# A nanobody against a Roseibium NIPSNAP family protein

The target is a NIPSNAP family protein from Roseibium, possibly a single domain of it. The site combines a helical surface with neighbouring strands and a loop.

Target sequence: MLYDHRTYTCRPGTIKKHLKLYGEHGYDVQRKHLGQPVVYGAVESGNVNSYVHIWVYKDAADRAQRRAALGADPAWQAYLTKSADAAFLVSQVNQLMLPTAFFDPSET

Starting nanobody: QVQLQESGGGLVQAGGSLRLSCVASGRTSSNDQFVWFRQAPGKERKFVAAIEYGITAYAESVKGRFTISRDNAKNTVHLQMNSLKPEDTAVYYCHSLDSDDARSYWGKGTQVTVSS

Backbone model:
Amino acid sequence: MLYDHRTYTCRPGTIKKHLKLYGEHGYDVQRKHLGQPVVYGAVESGNVNSYVHIWVYKDAADRAQRRAALGADPAWQAYLTKSADAAFLVSQVNQLMLPTAFFDPSET
Amino acid sequence: QVQLQESGGGLVQAGGSLRLSCVASGRTSSNDQFVWFRQAPGKERKFVAAIEYGITAYAESVKGRFTISRDNAKNTVHLQMNSLKPEDTAVYYCHSLDSDDARSYWGKGTQVTVSS
């Protein structure tokens, strides 16, 4: 199992507009290629202009293949163009994570 | 935009070695993922190896024989292919994926042919 933990930050006042744009144009095509995310949530306290989404893969090979398929999909390319034109996002970071020996994600 | 140029393909006898290179130009980040895929005639494009943040991954069929590496200063990714087998015959494609938004770039490919 390989996790990809992603934190995206929007300009203040724009996160709801961004998530609407993503929900309408990006989410379905991303799920089509990457599968169901482990978590997809807006930050409720603290930096409320950020949201977190976590994806799961069998391994790095699976991640590379599925992300390449996503990048080649015209619907994803169209979403990326809309997102860039709207300019709501100001930063995007990720961390690749491995499960610990004691954690079984299938039990949650 | 990112542009990718592969080189180093060719004809080699089984058991031989080749070193592929992929030079990235344009806007790149040290955090971008680079992947080698290969495609044999009439078959689907298949994963070979990936590198991101210095973390490497390999298809089971190439583990121990192939090594992926990246030279960030030269924006170049290498695939060292040792102990080549006829089943390694394919067009090898370099692929770059933006670490932030998954924007994807492909090279034109380089032919590798392994004769028995």

All structures and outcomes here come from a predictive model, and real binding may differ. Numbering runs sequentially along each chain, not by an antibody scheme. Each variant is made from the incumbent, the best design so far, and compared with it.

## CDR3 and the target's strands

What happens when binder Leu97 goes to Arg, Ser99 to Arg and Ala102 to Pro?

Result: The variant scores below the starting design, which stays the incumbent. Leu97 originally rests against target Arg67, and Ser99's backbone hydrogen-bonds to target Arg6. The model cannot place the variant reliably, so its contacts are unknown. Charge repulsion or a constrained loop could be responsible.

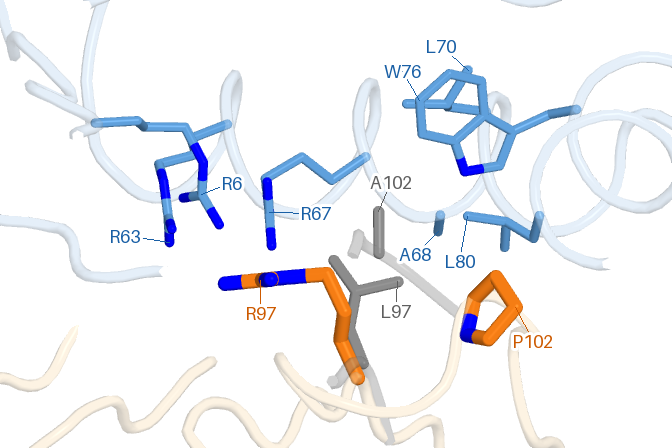
Leu97 to Arg and Ala102 to Pro, overlaid on the earlier pose near target Arg6 and Arg67, with old side chains gray, new ones orange and target residues blue. These views use one predicted model apiece and draw its polar contacts as dashes; the discussion ignores those that don't recur across predictions.

How does binder Ser99 to Asn fare alone?

Result: The modelled interface improves greatly, and the edit is carried forward. Position 99 keeps its backbone bond to target Arg6, adds another to target Arg67 and hydrogen-bonds to target Asn94. A short, neutral amide seems to suit this polar, arginine-lined spot.

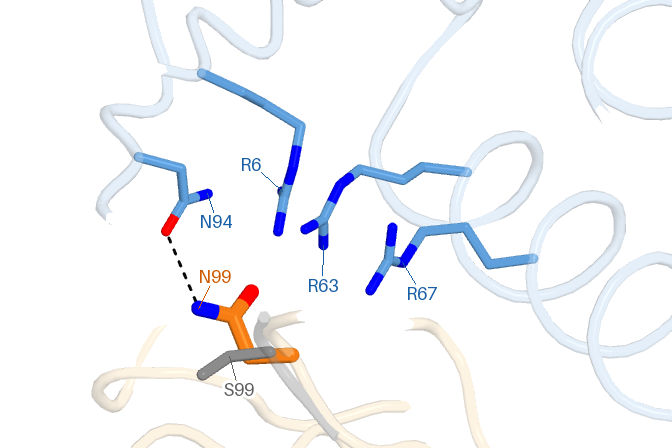
Ser99 to Asn, with target Arg6, Arg67 and Asn94.

## The helical face

What follows from binder Gln33 to Leu, Glu52 to Asp and Arg103 to Pro?

Result: A weaker binder is expected, and the incumbent stands. Leu33 extends its packing from target Ala64 to Arg67 and Ala68, Asp52 keeps the salt bridge to target Arg63, and Pro103 reaches target Ala84 as well as Leu80. However, the pose moves, and binder Phe47, Ala57 and His95 lose contacts with target alanines. The rearrangement may cost more than it gains.

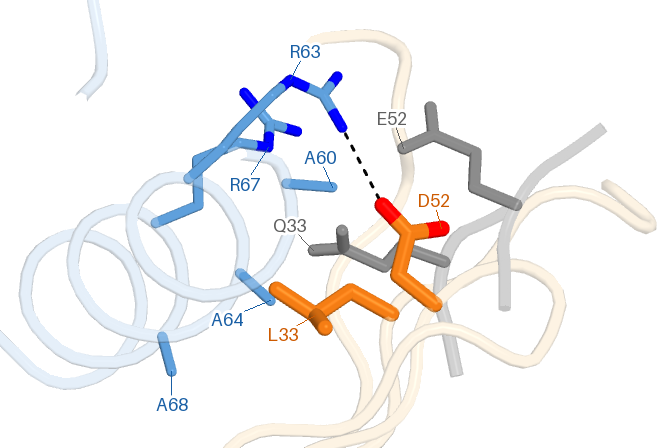
Gln33 to Leu and Glu52 to Asp, with target Arg63, Ala64, Arg67 and Ala68.

What is the effect of binder Val35 to Leu with Ala57 to Phe?

Result: The modelled interaction gets weaker, so neither edit is kept. Leu35 meets target Ala64, which valine only grazes, but Phe57 contacts just target Ala60, where alanine also reaches Ala61. This alanine-rich surface may offer little room for extra bulk.

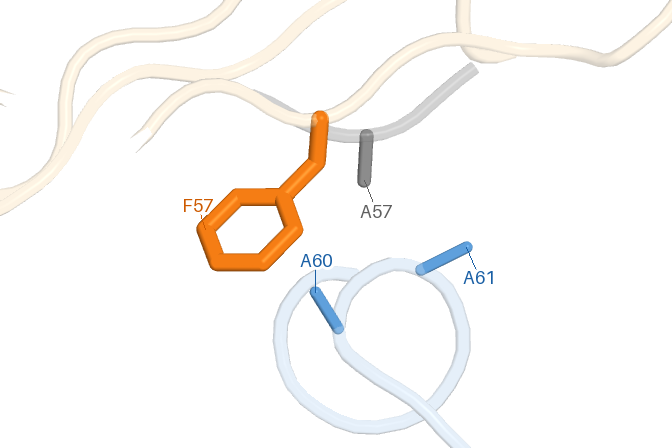
Ala57 to Phe, with target Ala60 and Ala61.

## CDR3 between helices and strands

How does the model treat binder Tyr53 to Leu, Asp101 to Thr and Ala102 to Glu?

Result: The variant scores above the incumbent, and all three edits are kept. Ala102 contacts only target Leu70, whereas Glu102 hydrogen-bonds to target Tyr8 and Gln92, forms a salt bridge with Arg67 and lies against Trp76 and Leu80. Glutamate's carbon chain and charged tip plausibly suit this mixed surface, though its contribution is not isolated.

There are losses too. Positions 53 and 101 give up hydrogen bonds to target Asn94 and Trp76 respectively, and binder Asn99 loses the bonds it gained earlier.

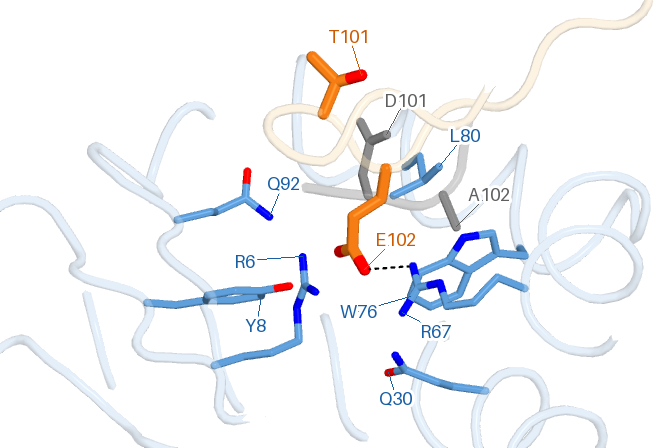
Ala102 to Glu and Asp101 to Thr, with target Tyr8, Arg67, Trp76, Leu80 and Gln92.

What comes of binder Ile55 to Leu, Asn99 to His and Thr101 to Phe?

Result: The modelled interface deteriorates sharply, and the edits are dropped. Positions 55 and 101 remain at the fringe of the interface. His99 lacks asparagine's backbone bond to target Arg6, and binder Glu102 pulls away from target Trp76 and Leu80. The combination may unsettle CDR3.

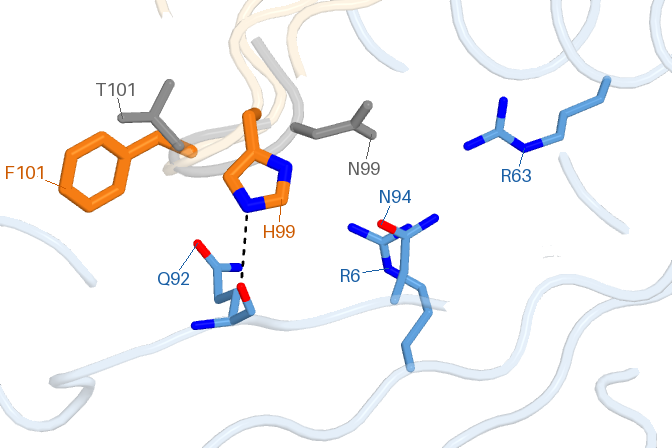
Asn99 to His and Thr101 to Phe, with target Arg6, Gln92 and Asn94.

And if binder Asn99 to His is paired with Leu97 to Val?

Result: By the model, this variant is more likely to bind, and it becomes the incumbent. Val97 sits against target Arg67 as leucine does. His99 now hydrogen-bonds to target Asn94 and the backbone of Gln92, in place of the Arg6 bond. Binder Gln33 gains a hydrogen bond to target Arg67, while Glu102 loses its salt bridge there. Histidine's fit apparently depends on the surrounding residues.

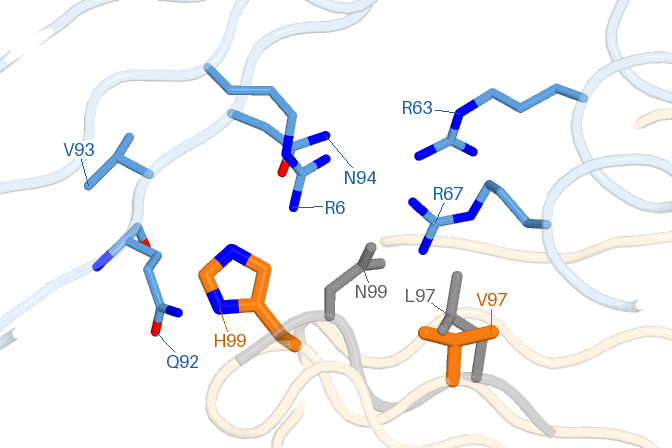
Asn99 to His and Leu97 to Val, with target Arg67, Gln92 and Asn94.

Where do binder His99 to Asn and Arg103 to Trp lead?

Result: The variant scores below the incumbent and is set aside. Asn99 exchanges histidine's strand bonds for one to target Arg67. Trp103 keeps contact with target Leu80 and adds Gln77, but lacks arginine's hydrogen bond to Thr81. Binder Ser104 and Trp106 also lose their packing on target Gly71 and Ala68. The new contacts seem not to cover these losses.

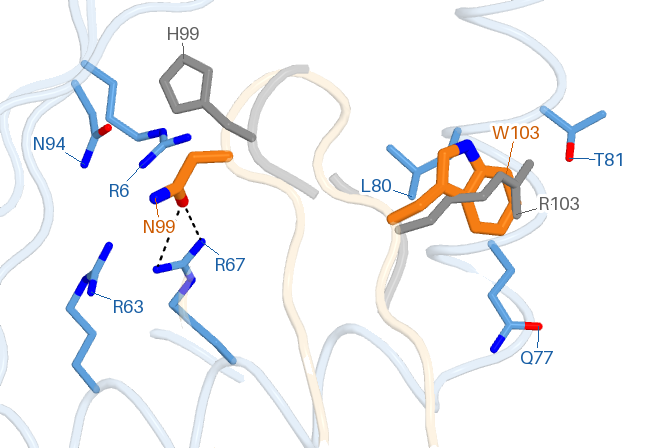
His99 to Asn and Arg103 to Trp, with target Arg67, Gln77, Leu80 and Thr81.

What about binder His99 to Asn and Arg103 to Trp together with Asp100 to Phe?

Result: This is expected to be a stronger binder, and all three edits pass into the new incumbent. Only Phe100 distinguishes it from the previous variant, so that edit accounts for the reversal. Asp100 offers a backbone bond to target Gln92. Phe100 instead bonds through its backbone to target Tyr8 and packs against Tyr8, Leu89, Val90, Ser91 and Gln92.

The ring probably seats the loop by covering this partly hydrophobic patch. Binder Asn99 now bonds to target Arg6, Tyr8 and Arg67, and binder Glu52 gains a salt bridge to target Arg67 and a hydrogen bond to Asn94.

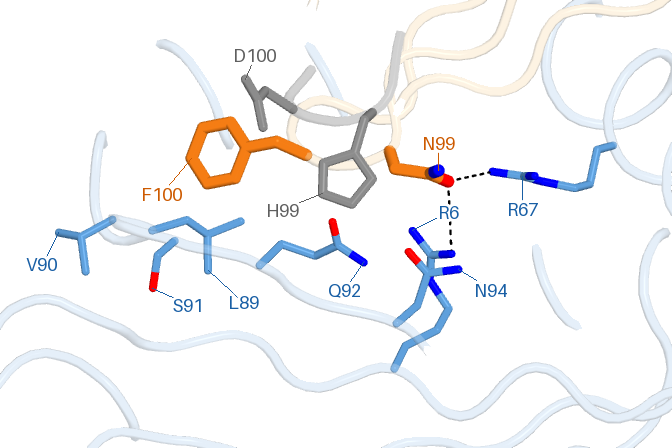
His99 to Asn and Asp100 to Phe, with target Arg6, Arg67, Leu89, Val90, Ser91 and Gln92.

## The patch beside target Tyr8

What does binder Phe100 to Tyr do?

Result: The modelled interaction gets much weaker, and Phe100 stays. Of phenylalanine's partners, tyrosine retains only target Gln92, and binder Asn99 loses a hydrogen bond to target Arg6. The added hydroxyl may be too bulky or too polar for the ring to lie in the same place.

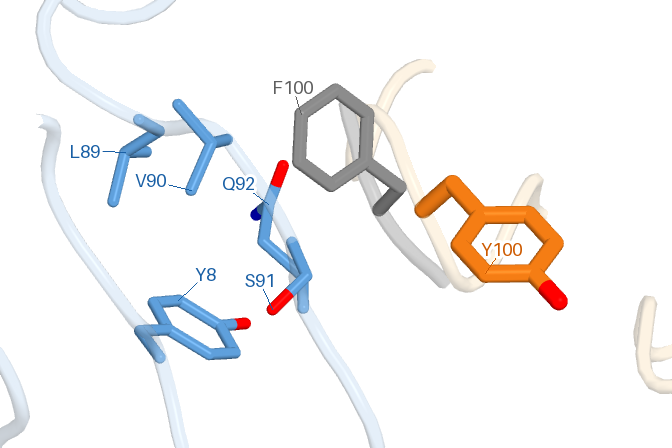
Phe100 to Tyr, with target Tyr8, Leu89, Val90, Ser91 and Gln92.

How does binder Phe100 to Leu compare?

Result: It scores far below the incumbent and is discarded. Leucine merely brushes target Gln92. Binder Asn99 loses bonds to target Arg6 and Tyr8, and binder Glu52 loses its bridge to target Arg67. Hydrophobicity alone seems insufficient, and the flat ring's shape and reach probably matter.

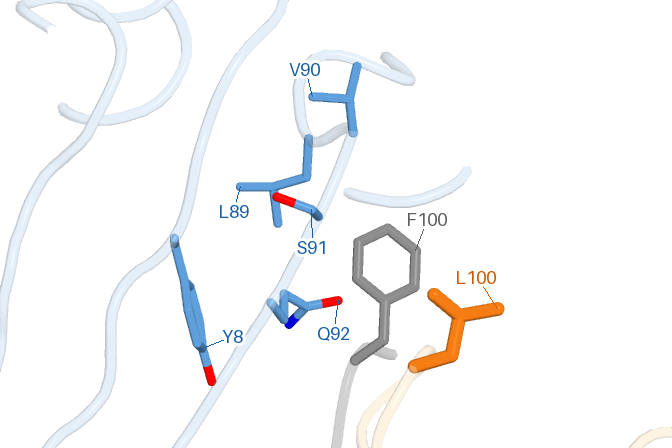
Phe100 to Leu, with target Tyr8, Leu89, Val90, Ser91 and Gln92.

## The contacts around the CDR3 tip

What changes with binder Asn99 to Leu, Trp103 to Leu and Ser104 to Gln?

Result: A much weaker binder is predicted, leaving the incumbent in place. Leu99 contacts target Gln92 but makes none of asparagine's hydrogen bonds. Leu103 hardly reaches target Leu80, which tryptophan covers along with Gln77. Gln104 gains a bond to the backbone of target Arg67, apparently too little to compensate.

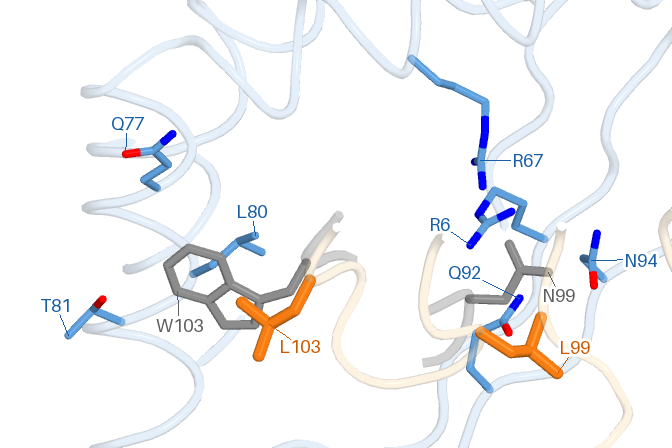
Asn99 to Leu and Trp103 to Leu, with target Arg6, Arg67, Gln77, Leu80 and Gln92.

How do binder Asn99 to Arg, Phe100 to Ile and Glu102 to Asp perform together?

Result: The model finds binding far less likely, and none is kept. Arg99 and Ile100 only skim the target's strands, losing the hydrogen bonds and ring packing of their predecessors. Asp102 keeps the bond to target Tyr8 and gains a salt bridge to Arg6, but no longer reaches Trp76. With so much lost nearby, aspartate itself cannot be judged.

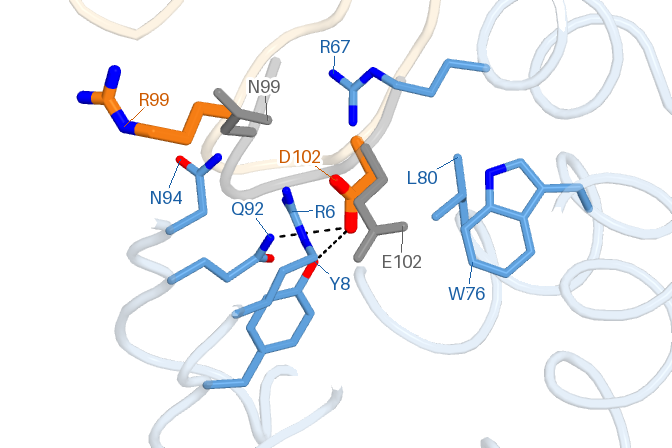
Glu102 to Asp and Asn99 to Arg, with target Arg6, Tyr8, Arg67 and Trp76.

What is the outcome of binder Phe100 to Asp, Glu102 to Gly and Trp103 to Pro?

Result: The modelled interface deteriorates badly, so the incumbent holds. Asp100 contacts only target Gln92, while Gly102 and Pro103 scarcely touch target Leu80. The pose changes, and binder Gln33 and Glu52 both let go of target Arg67. Shrinking these side chains together probably removes much of the loop's grip.

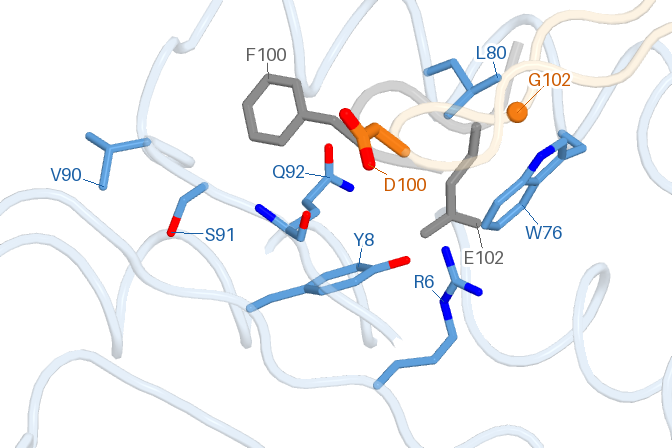
Phe100 to Asp and Glu102 to Gly, with target Tyr8, Trp76, Leu80 and Gln92.

What happens with binder Gln33 to Trp, Val35 to Phe and Asn99 to Gln?

Result: The variant falls far below the incumbent and is not kept. Trp33 swaps a hydrogen bond to target Arg67 for packing against Arg63 and Asn94, while Phe35 stays on target Ala64. Gln99, though still an amide, makes none of asparagine's bonds, and binder Glu52 loses target Arg67 and Asn94. Either the bulky rings or the longer amide could disrupt this polar network.

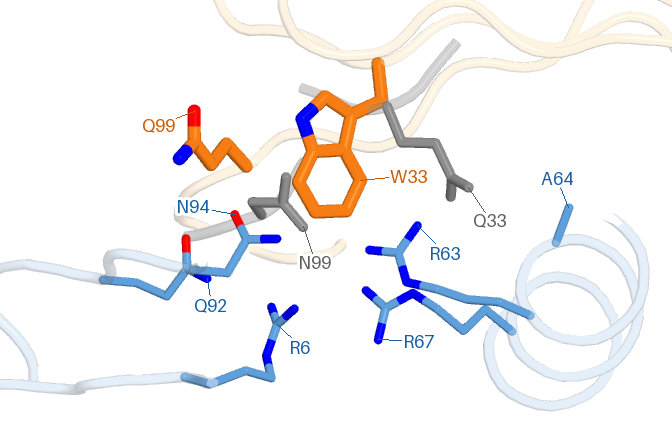
Asn99 to Gln and Gln33 to Trp, with target Arg6, Arg63, Arg67 and Asn94.

What follows from binder Asn99 to Lys, Glu102 to Leu and Ser104 to Tyr?

Result: The modelled interaction weakens greatly, and the incumbent is unchanged. Lys99 loses asparagine's bonds, perhaps repelled by the target's arginines. Leu102 contacts target Gln92 instead of Tyr8, Trp76 and Leu80. Tyr104 reaches target Gly71, Trp76 and Leu80, far more than serine does, but the binder shifts and its Phe37 leaves target Ala64 and Gln65.

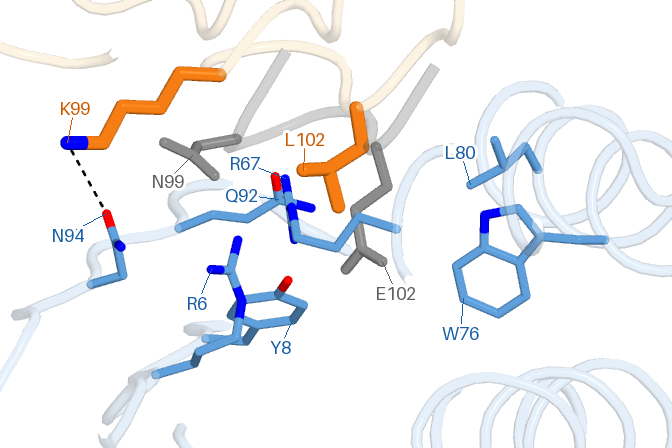
Glu102 to Leu and Asn99 to Lys, with target Arg6, Tyr8, Trp76, Leu80 and Gln92.

## CDR2 and the target's arginines

What does binder Glu52 to Pro do?

Result: The variant is expected to be a weaker binder, and Glu52 stays. Proline trades salt bridges with target Arg63 and Arg67, and a hydrogen bond to Asn94, for packing against target Leu96. Binder Gln33 and Asn99 pick up bonds to target Arg63 and Asn94 respectively, but these apparently cannot replace a negative charge beside two arginines.

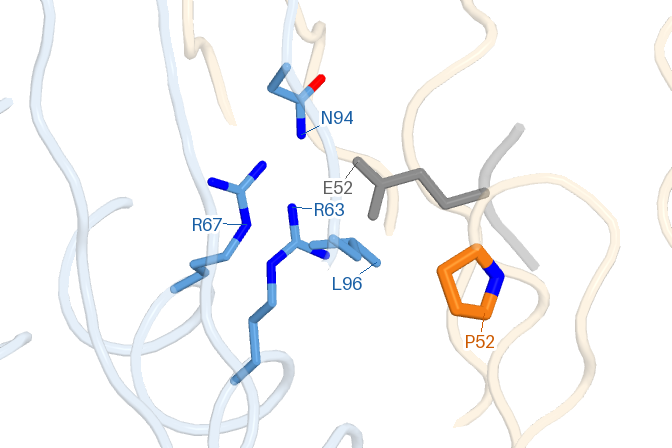
Glu52 to Pro, with target Arg63, Arg67, Asn94 and Leu96.

## What this target wants from a binder

The best design carries Tyr53 to Leu, Leu97 to Val, Ser99 to Asn, Asp100 to Phe, Asp101 to Thr, Ala102 to Glu and Arg103 to Trp. It scores far above the starting design, and its interface is predicted with confidence.

Final sequence: QVQLQESGGGLVQAGGSLRLSCVASGRTSSNDQFVWFRQAPGKERKFVAAIELGITAYAESVKGRFTISRDNAKNTVHLQMNSLKPEDTAVYYCHSVDNFTEWSYWGKGTQVTVSS

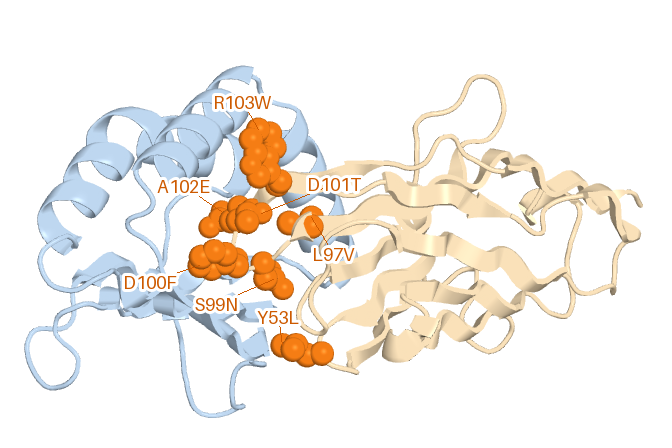
The whole final complex, with the target pale blue, the binder pale orange and the side chains that differ from the start as orange spheres.

The predictions favor phenylalanine at binder position 100, covering target Tyr8 and the stretch from Leu89 to Gln92. At binder position 99 they favor asparagine, bonding to target Arg6, Tyr8 and Arg67, although histidine serves in one setting. They also favor an acidic side chain at binder position 52, facing target Arg63 and Arg67.

Binder Glu102 pairs a bond to target Tyr8 with packing on Trp76 and Leu80, and binder Trp103 covers target Gln77 and Leu80, though neither is tested alone. Along the target's helical face, binder Gln33 and Val97 engage Arg67, while binder Val35, Phe37, Phe47, His95 and Trp106 rest mainly on alanines.

The predictions argue against tyrosine or leucine at binder position 100 and proline at 52. On evidence from combined edits only, they also discourage positive, aliphatic or longer amide side chains at 99 and extra bulk at 35 or 57.